User: The target is an ArpU family transcriptional regulator from Bacillaceae: MNQLSFLNTSISKEAKRQAEKLMSRYKVLDALIESRKLDLEPRMTQNPEPSEIQRGNQFYSSVENTVMTEFEIEEYVRTKRKLSLIYDSLKPEQQKIWDHRYINGKYDTDVHYDLDIRRRTYYRLKREMVAIVAESFGFNENKISGTK

The starting minibinder is: QDENDEEFKKMFERLMRELRRRFFDEENAQAVKRKFRRLRRFLKKKAKKASGEERRVLEELIEAVERILNQ

Where do they meet?

Expert: Mainly along a target helix, where Y60, V63, V67, M68 and F71 offer nonpolar surface beside the acidic E64, E70, E74 and E75. All three binder helices contribute. Every structure and effect here is predicted, and none rests on a binding measurement. Mutations always refer to the binder, and each variant is compared with the parent, the best design so far.

User: What does L19->W + R22->N + E27->Y + F42->E do? L19 and R22 touch target M68, E27 grazes E14 and Q18, and F42 covers V67, E70, F71 and E74.

Expert: Predicted affinity decreases sharply, and no reliable pose emerges. One plausible cause is replacing a broadly packed ring with a carboxylate between two target glutamates.

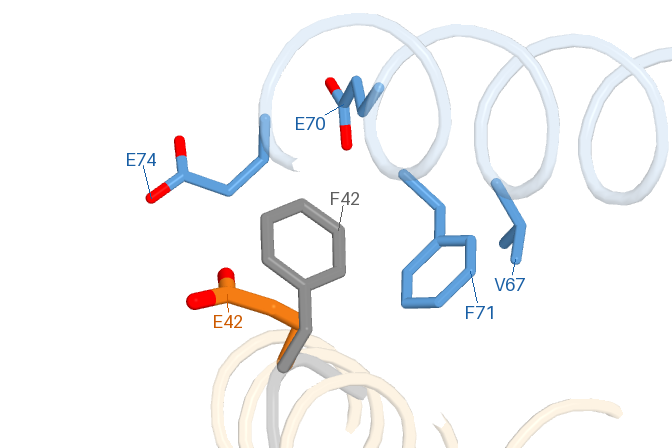
F42->E near target V67, E70, F71 and E74, with the old side chain gray, the new one orange and the target blue. In every panel, a dashed line is a polar contact in that particular model; the text counts only contacts that most of the models share.

User: And R22->I + L39->Q + V57->Q? R22 touches target M68, L39 meets M68 and F71, and V57 meets Y60 and V63.

Expert: A large predicted loss, with no dependable placement. Two polar amides probably suit these nonpolar patches poorly.

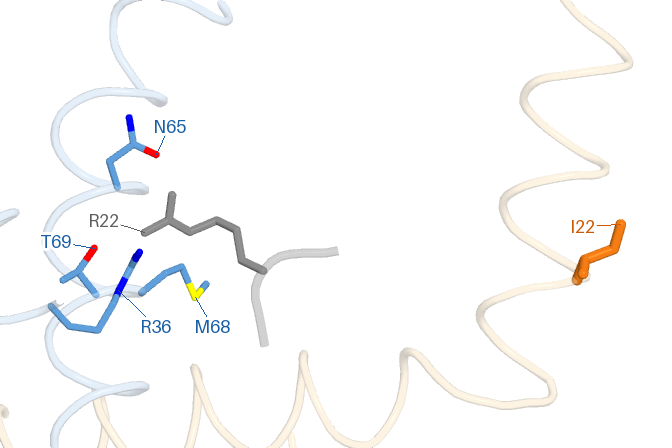
R22->I overlaid on the parent's pose, near target R36, N65, M68 and T69.

User: What about R22->N + R34->N + V57->W? R22 and V57 sit as before, and R34 hydrogen-bonds to the target's G138 backbone.

Expert: Predicted affinity falls steeply. Neither asparagine keeps a steady contact. W57 adds target E64, but the binder shifts and L19 leaves M68, perhaps because tryptophan is too bulky.

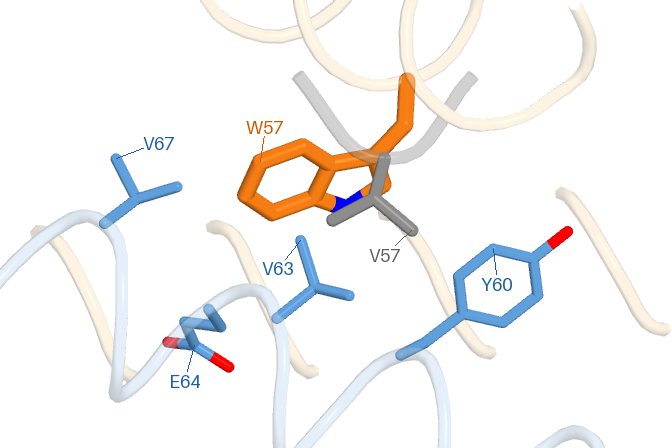
V57->W among target Y60, V63, E64 and V67.

User: In L15->K + A31->G, the old residues only brush target E64 and F139, respectively. What happens?

Expert: This is a predicted gain, and it becomes the parent. K15 packs against target E64, while G31 has no steady partner. Binder L43, V57 and L58 gain contacts with target V67, F59 and V63, respectively. Lysine plausibly suits its acidic neighbor, though the glycine may contribute.

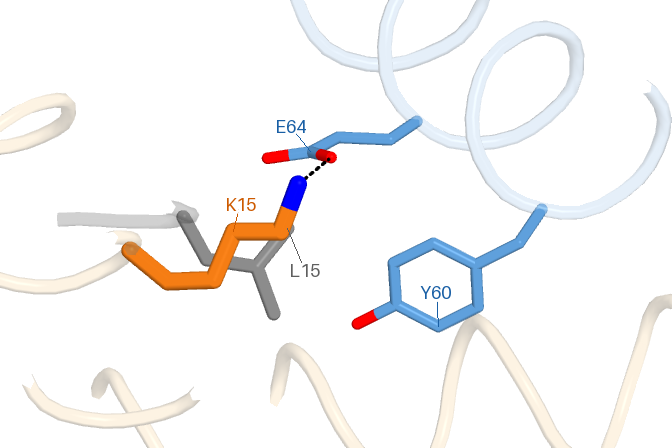
L15->K beside target Y60 and E64.

User: How about K15->I + Q30->R + K33->R? K15 lies against target E64, Q30 skims E141 and N142, and K33 has no steady partner.

Expert: Predicted affinity decreases. I15 still touches target E64 and R30 bonds to E141's backbone, but the binder shifts and L39 loses M68. The new bond may not repay the lost packing and charge complementarity.

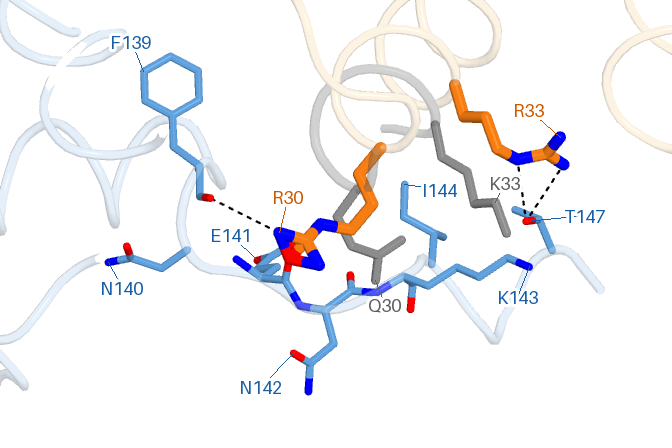
Q30->R + K33->R near the target stretch from F139 to T147.

User: And R22->F + Q30->V + K46->V + V57->A? R22 now pairs with target E72, Q30 skims E141 and N142, K46 pairs with E70, and V57 touches F59, Y60 and V63.

Expert: The result is a predicted loss. F22 reaches target R25, L32 and Y76 in a shifted pose, V46 meets V67, and A57 drops F59. Both salt bridges disappear, which may outweigh the new packing.

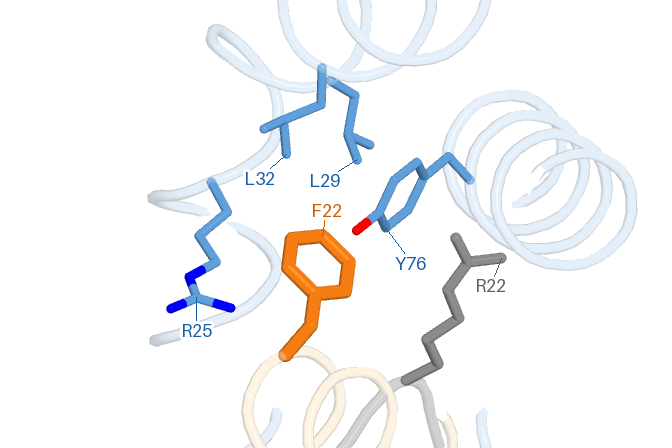
R22->F near target R25, L29, L32 and Y76, with the parent overlaid on the new pose.

User: What follows from E18->A + N28->V + R38->W? E18 has no steady partner, N28 bonds to the target's F139 backbone, and R38 pairs with E75 while touching F71 and R78.

Expert: A large predicted loss, with the pose unresolved. Valine lacks asparagine's hydrogen-bonding amide and tryptophan cannot form a salt bridge, so either could matter.

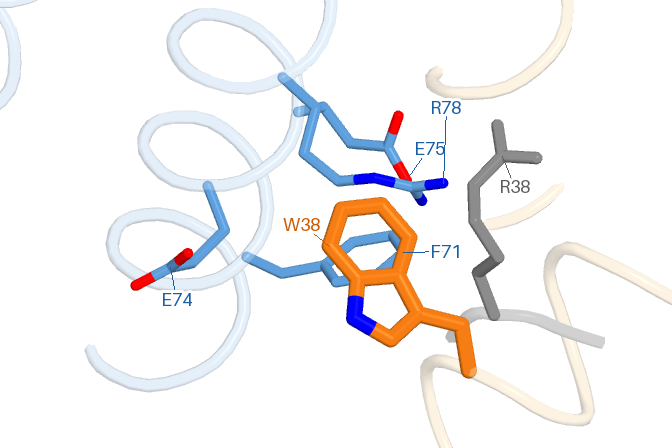
R38->W near target F71, E74, E75 and R78.

User: And R22->V + E27->H + E60->F? R22 pairs with target E72, E27 grazes Q18, and binder E60 rests on target Y60.

Expert: Predicted affinity is essentially unchanged, and the parent stays. F60 keeps target Y60, while V22 and H27 have no steady partners. R22's salt bridge seems dispensable, perhaps because the target's positive R36 is also nearby.

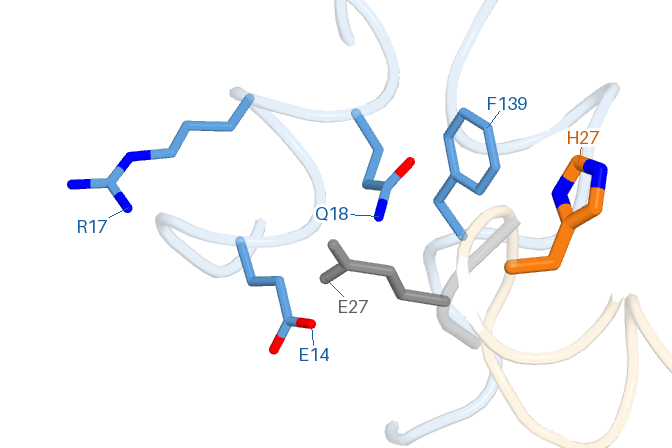
E27->H near target E14, R17, Q18 and F139.

User: What about R22->Q + E26->S, where R22 pairs with target E72 and E26 brushes Q18?

Expert: Here predicted affinity decreases. Neither replacement holds a contact, the binder shifts, and K35 leaves target E75. Since the previous variant tolerates losing R22, the cause is unclear.

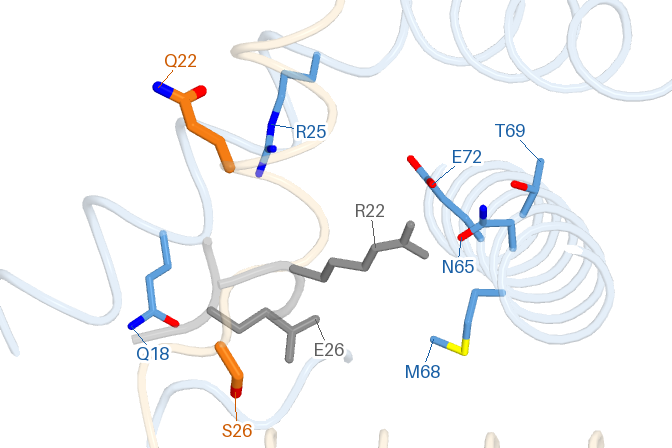
R22->Q + E26->S near target Q18, R25, M68 and E72.

User: How does L43->F + E53->D fare? L43 touches target V67, and E53 touches F59.

Expert: It gives a large predicted loss and no trustworthy pose. Phenylalanine may crowd the packing around target V67, though the shorter aspartate could also matter.

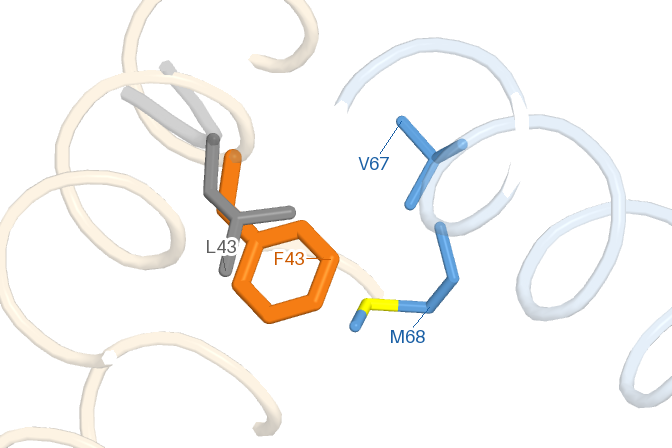
L43->F overlaid on the parent's pose, near target V67 and M68.

User: And F23->D + N28->Y + L43->N? F23 touches target F71, N28 bonds to F139's backbone, and L43 touches V67.

Expert: Predicted affinity drops sharply, and the placement is uncertain. Making two hydrophobic side chains polar probably weakens both the interface and the binder's own packing.

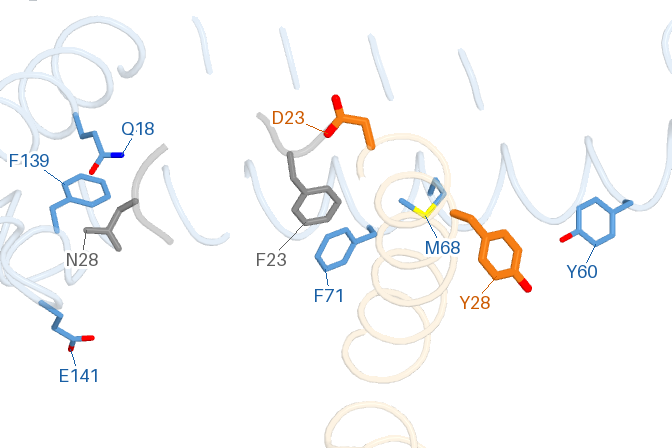
F23->D + N28->Y overlaid on the parent's pose, near target M68, F71, F139 and E141.

User: What of Q30->N + L39->K + E54->L? Q30 skims target E141 and N142, L39 meets M68 and F71, and E54 touches V63.

Expert: The predicted loss is large. The binder docks differently, with N30 at target R81, K39 paired with E70, and L54 on Y60 and E64. A charge likely fits poorly in leucine's nonpolar site.

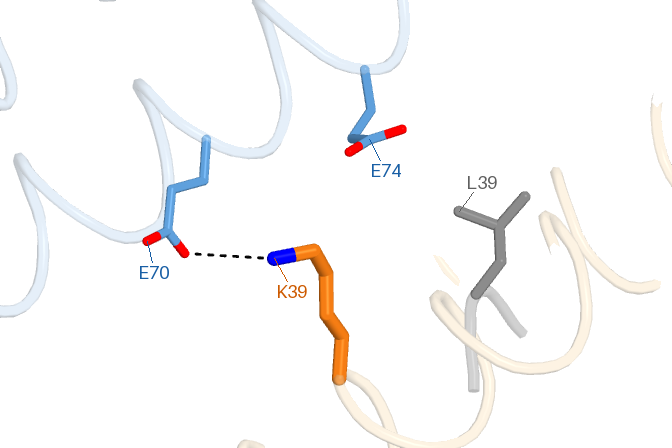
L39->K near target E70 and E74, with the parent overlaid on the new pose.

User: And M11->L + K15->I + V57->A? M11 grazes target Y60, K15 lies against E64, and V57 touches F59, Y60 and V63.

Expert: Predicted affinity decreases. In a shifted pose, L11 and I15 only brush target E64, and A57 keeps just V63. Both variants carrying I15 lose ground, suggesting that lysine fits better, though neither isolates it.

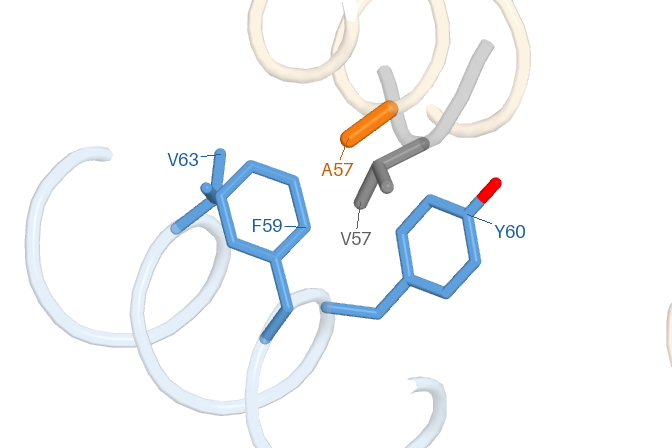
V57->A beside target F59, Y60 and V63.

User: What does Q30->K + R38->A + K46->M + E60->K do? Q30 skims target E141 and N142, R38 and K46 pair with E75 and E70, and binder E60 rests on target Y60.

Expert: It brings a large predicted loss. K30 touches target N142 and A38 keeps F71, but M46 and K60 have no steady partners, and binder K35 loses F71 and E75. Removing two salt bridges to the acidic helix is a likely cause.

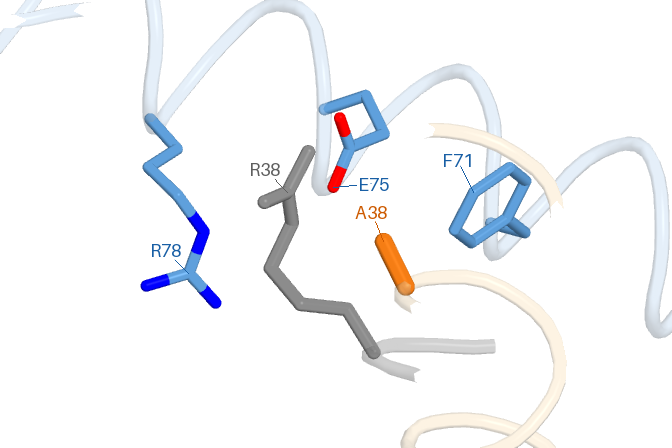
R38->A near target F71, E75 and R78.

User: And R22->F + D25->G? R22 pairs with target E72, while D25 has no steady partner.

Expert: A predicted loss. F22 nestles among target R25, L29, L32 and Y76, and G25 grazes Q18, but binder K35 leaves F71 and E75. The ring may draw the binder away from more useful contacts.

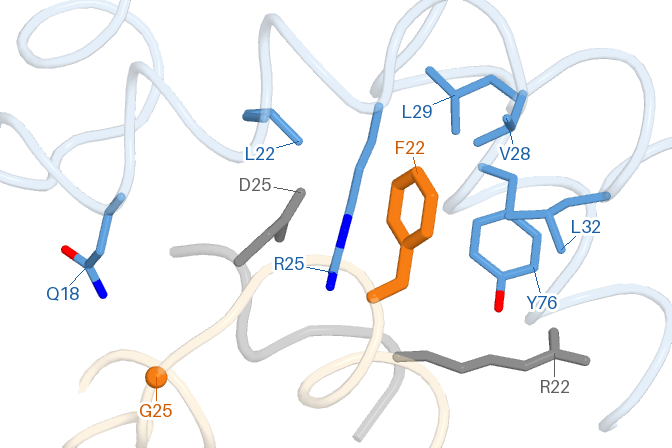
R22->F + D25->G near target Q18, R25, L29, L32 and Y76, with the parent overlaid on the new pose.

User: How about E18->N + E53->K + L61->M? E18 has no steady partner, E53 touches target F59, and L61 touches E64.

Expert: Predicted affinity increases, making this the parent. N18 stays free, K53 keeps target F59, and M61 reaches M68 as well as E64, although binder R38 and L43 lose some packing. Methionine's flexible reach may help, as may shedding negative charge near an acidic surface.

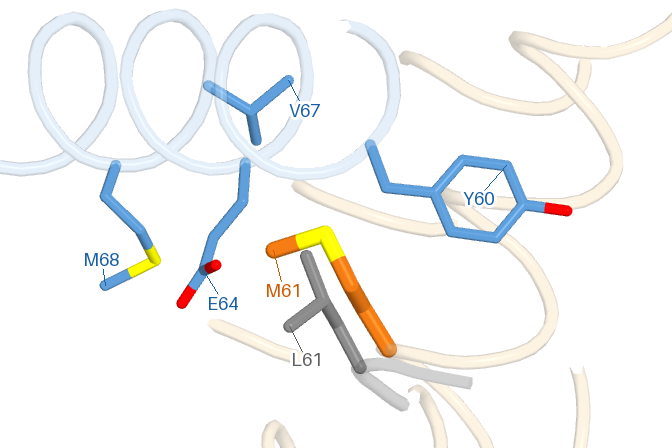
L61->M among target Y60, E64, V67 and M68.

User: And N28->S + R38->F + V57->S? N28 bonds to the target's F139 backbone, R38 pairs with E75, and V57 touches F59, Y60 and V63.

Expert: Predicted affinity decreases greatly. The binder shifts, S28 loses its contacts, F38 touches only target F71, and S57 drops F59. Every replacement of R38 accompanies a large predicted loss, suggesting that its salt bridge matters, though other mutations always come along.

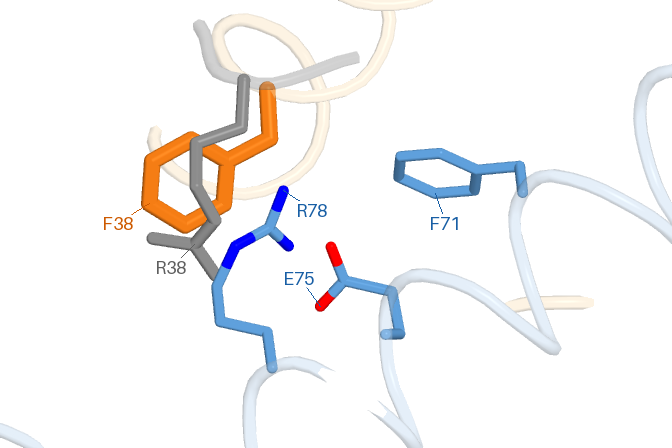
R38->F near target F71, E75 and R78.

User: What about N4->H + E27->N? N4 skims target I53 and N57, and E27 grazes Q18.

Expert: Predicted affinity holds about level, so the parent stays. H4 and N27 add only glancing contacts with target Y60 and F139, respectively. Binder N28 loses its bond to F139, which therefore seems nonessential.

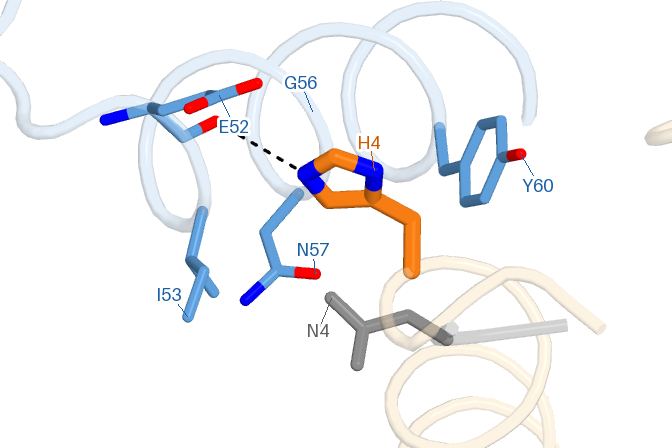
N4->H near target I53, N57 and Y60.

User: And M11->E + K45->R + V57->A + E60->I? V57 touches target F59, Y60 and V63, and the others have no steady partners in this parent.

Expert: This is a predicted gain, and the mutations are kept. E11 stays free, R45 pairs with target E74, I60 packs on Y60, and A57 retains Y60 and V63. Binder D5 and E54 gain target Y60 and F59, respectively. The added salt bridge and nonpolar packing probably help. A57 also appears in two predicted losses, so its value may depend on its neighbors.

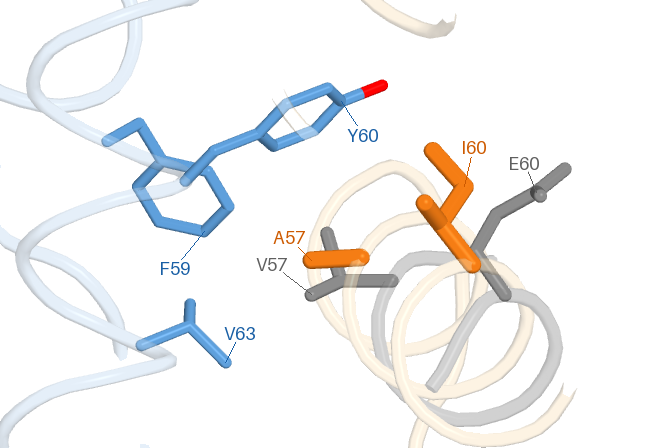
V57->A + E60->I beside target F59, Y60 and V63.

User: Which design is best overall?

Expert: That latest variant, with a confidently modelled interface and a large predicted gain over the start. It carries M11->E + L15->K + E18->N + A31->G + K45->R + E53->K + V57->A + E60->I + L61->M.

Its sequence is: QDENDEEFKKEFERKMRNLRRRFFDEENAQGVKRKFRRLRRFLKRKAKKASGKERRALEIMIEAVERILNQ

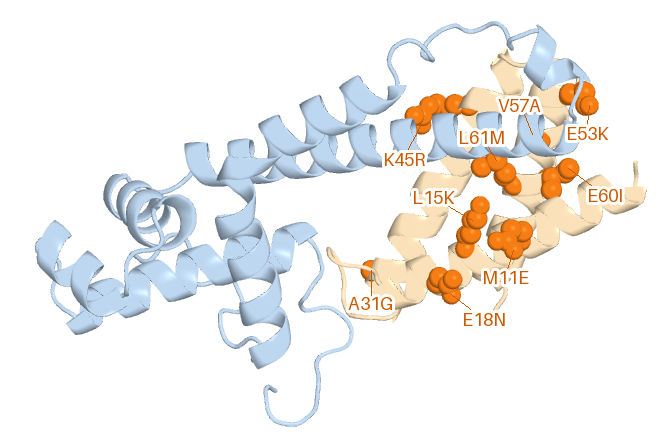
The final complex, with the target pale blue, the binder pale orange and side chains differing from the start as orange spheres.

User: What does this target want from a binder?

Expert: The predictions favor a nonpolar center bordered by positive charges. Binder F12, M16, L39, F42, L58 and M61 cover target V67, M68 and F71, while F8, a small A57 and I60 meet target Y60. Long basic side chains suit the acidic rim: binder K15, R38, R45 and K46 pair with target E64, E75, E74 and E70, respectively. Binder N28 and R34 add hydrogen bonds to the target backbone around F137 to E141.

The predictions argue against polar or charged residues at binder positions 39 and 42, replacing L43 or R38, a bulky ring at 57, and phenylalanine at 22. Because the mutations come in groups, these preferences remain inferences.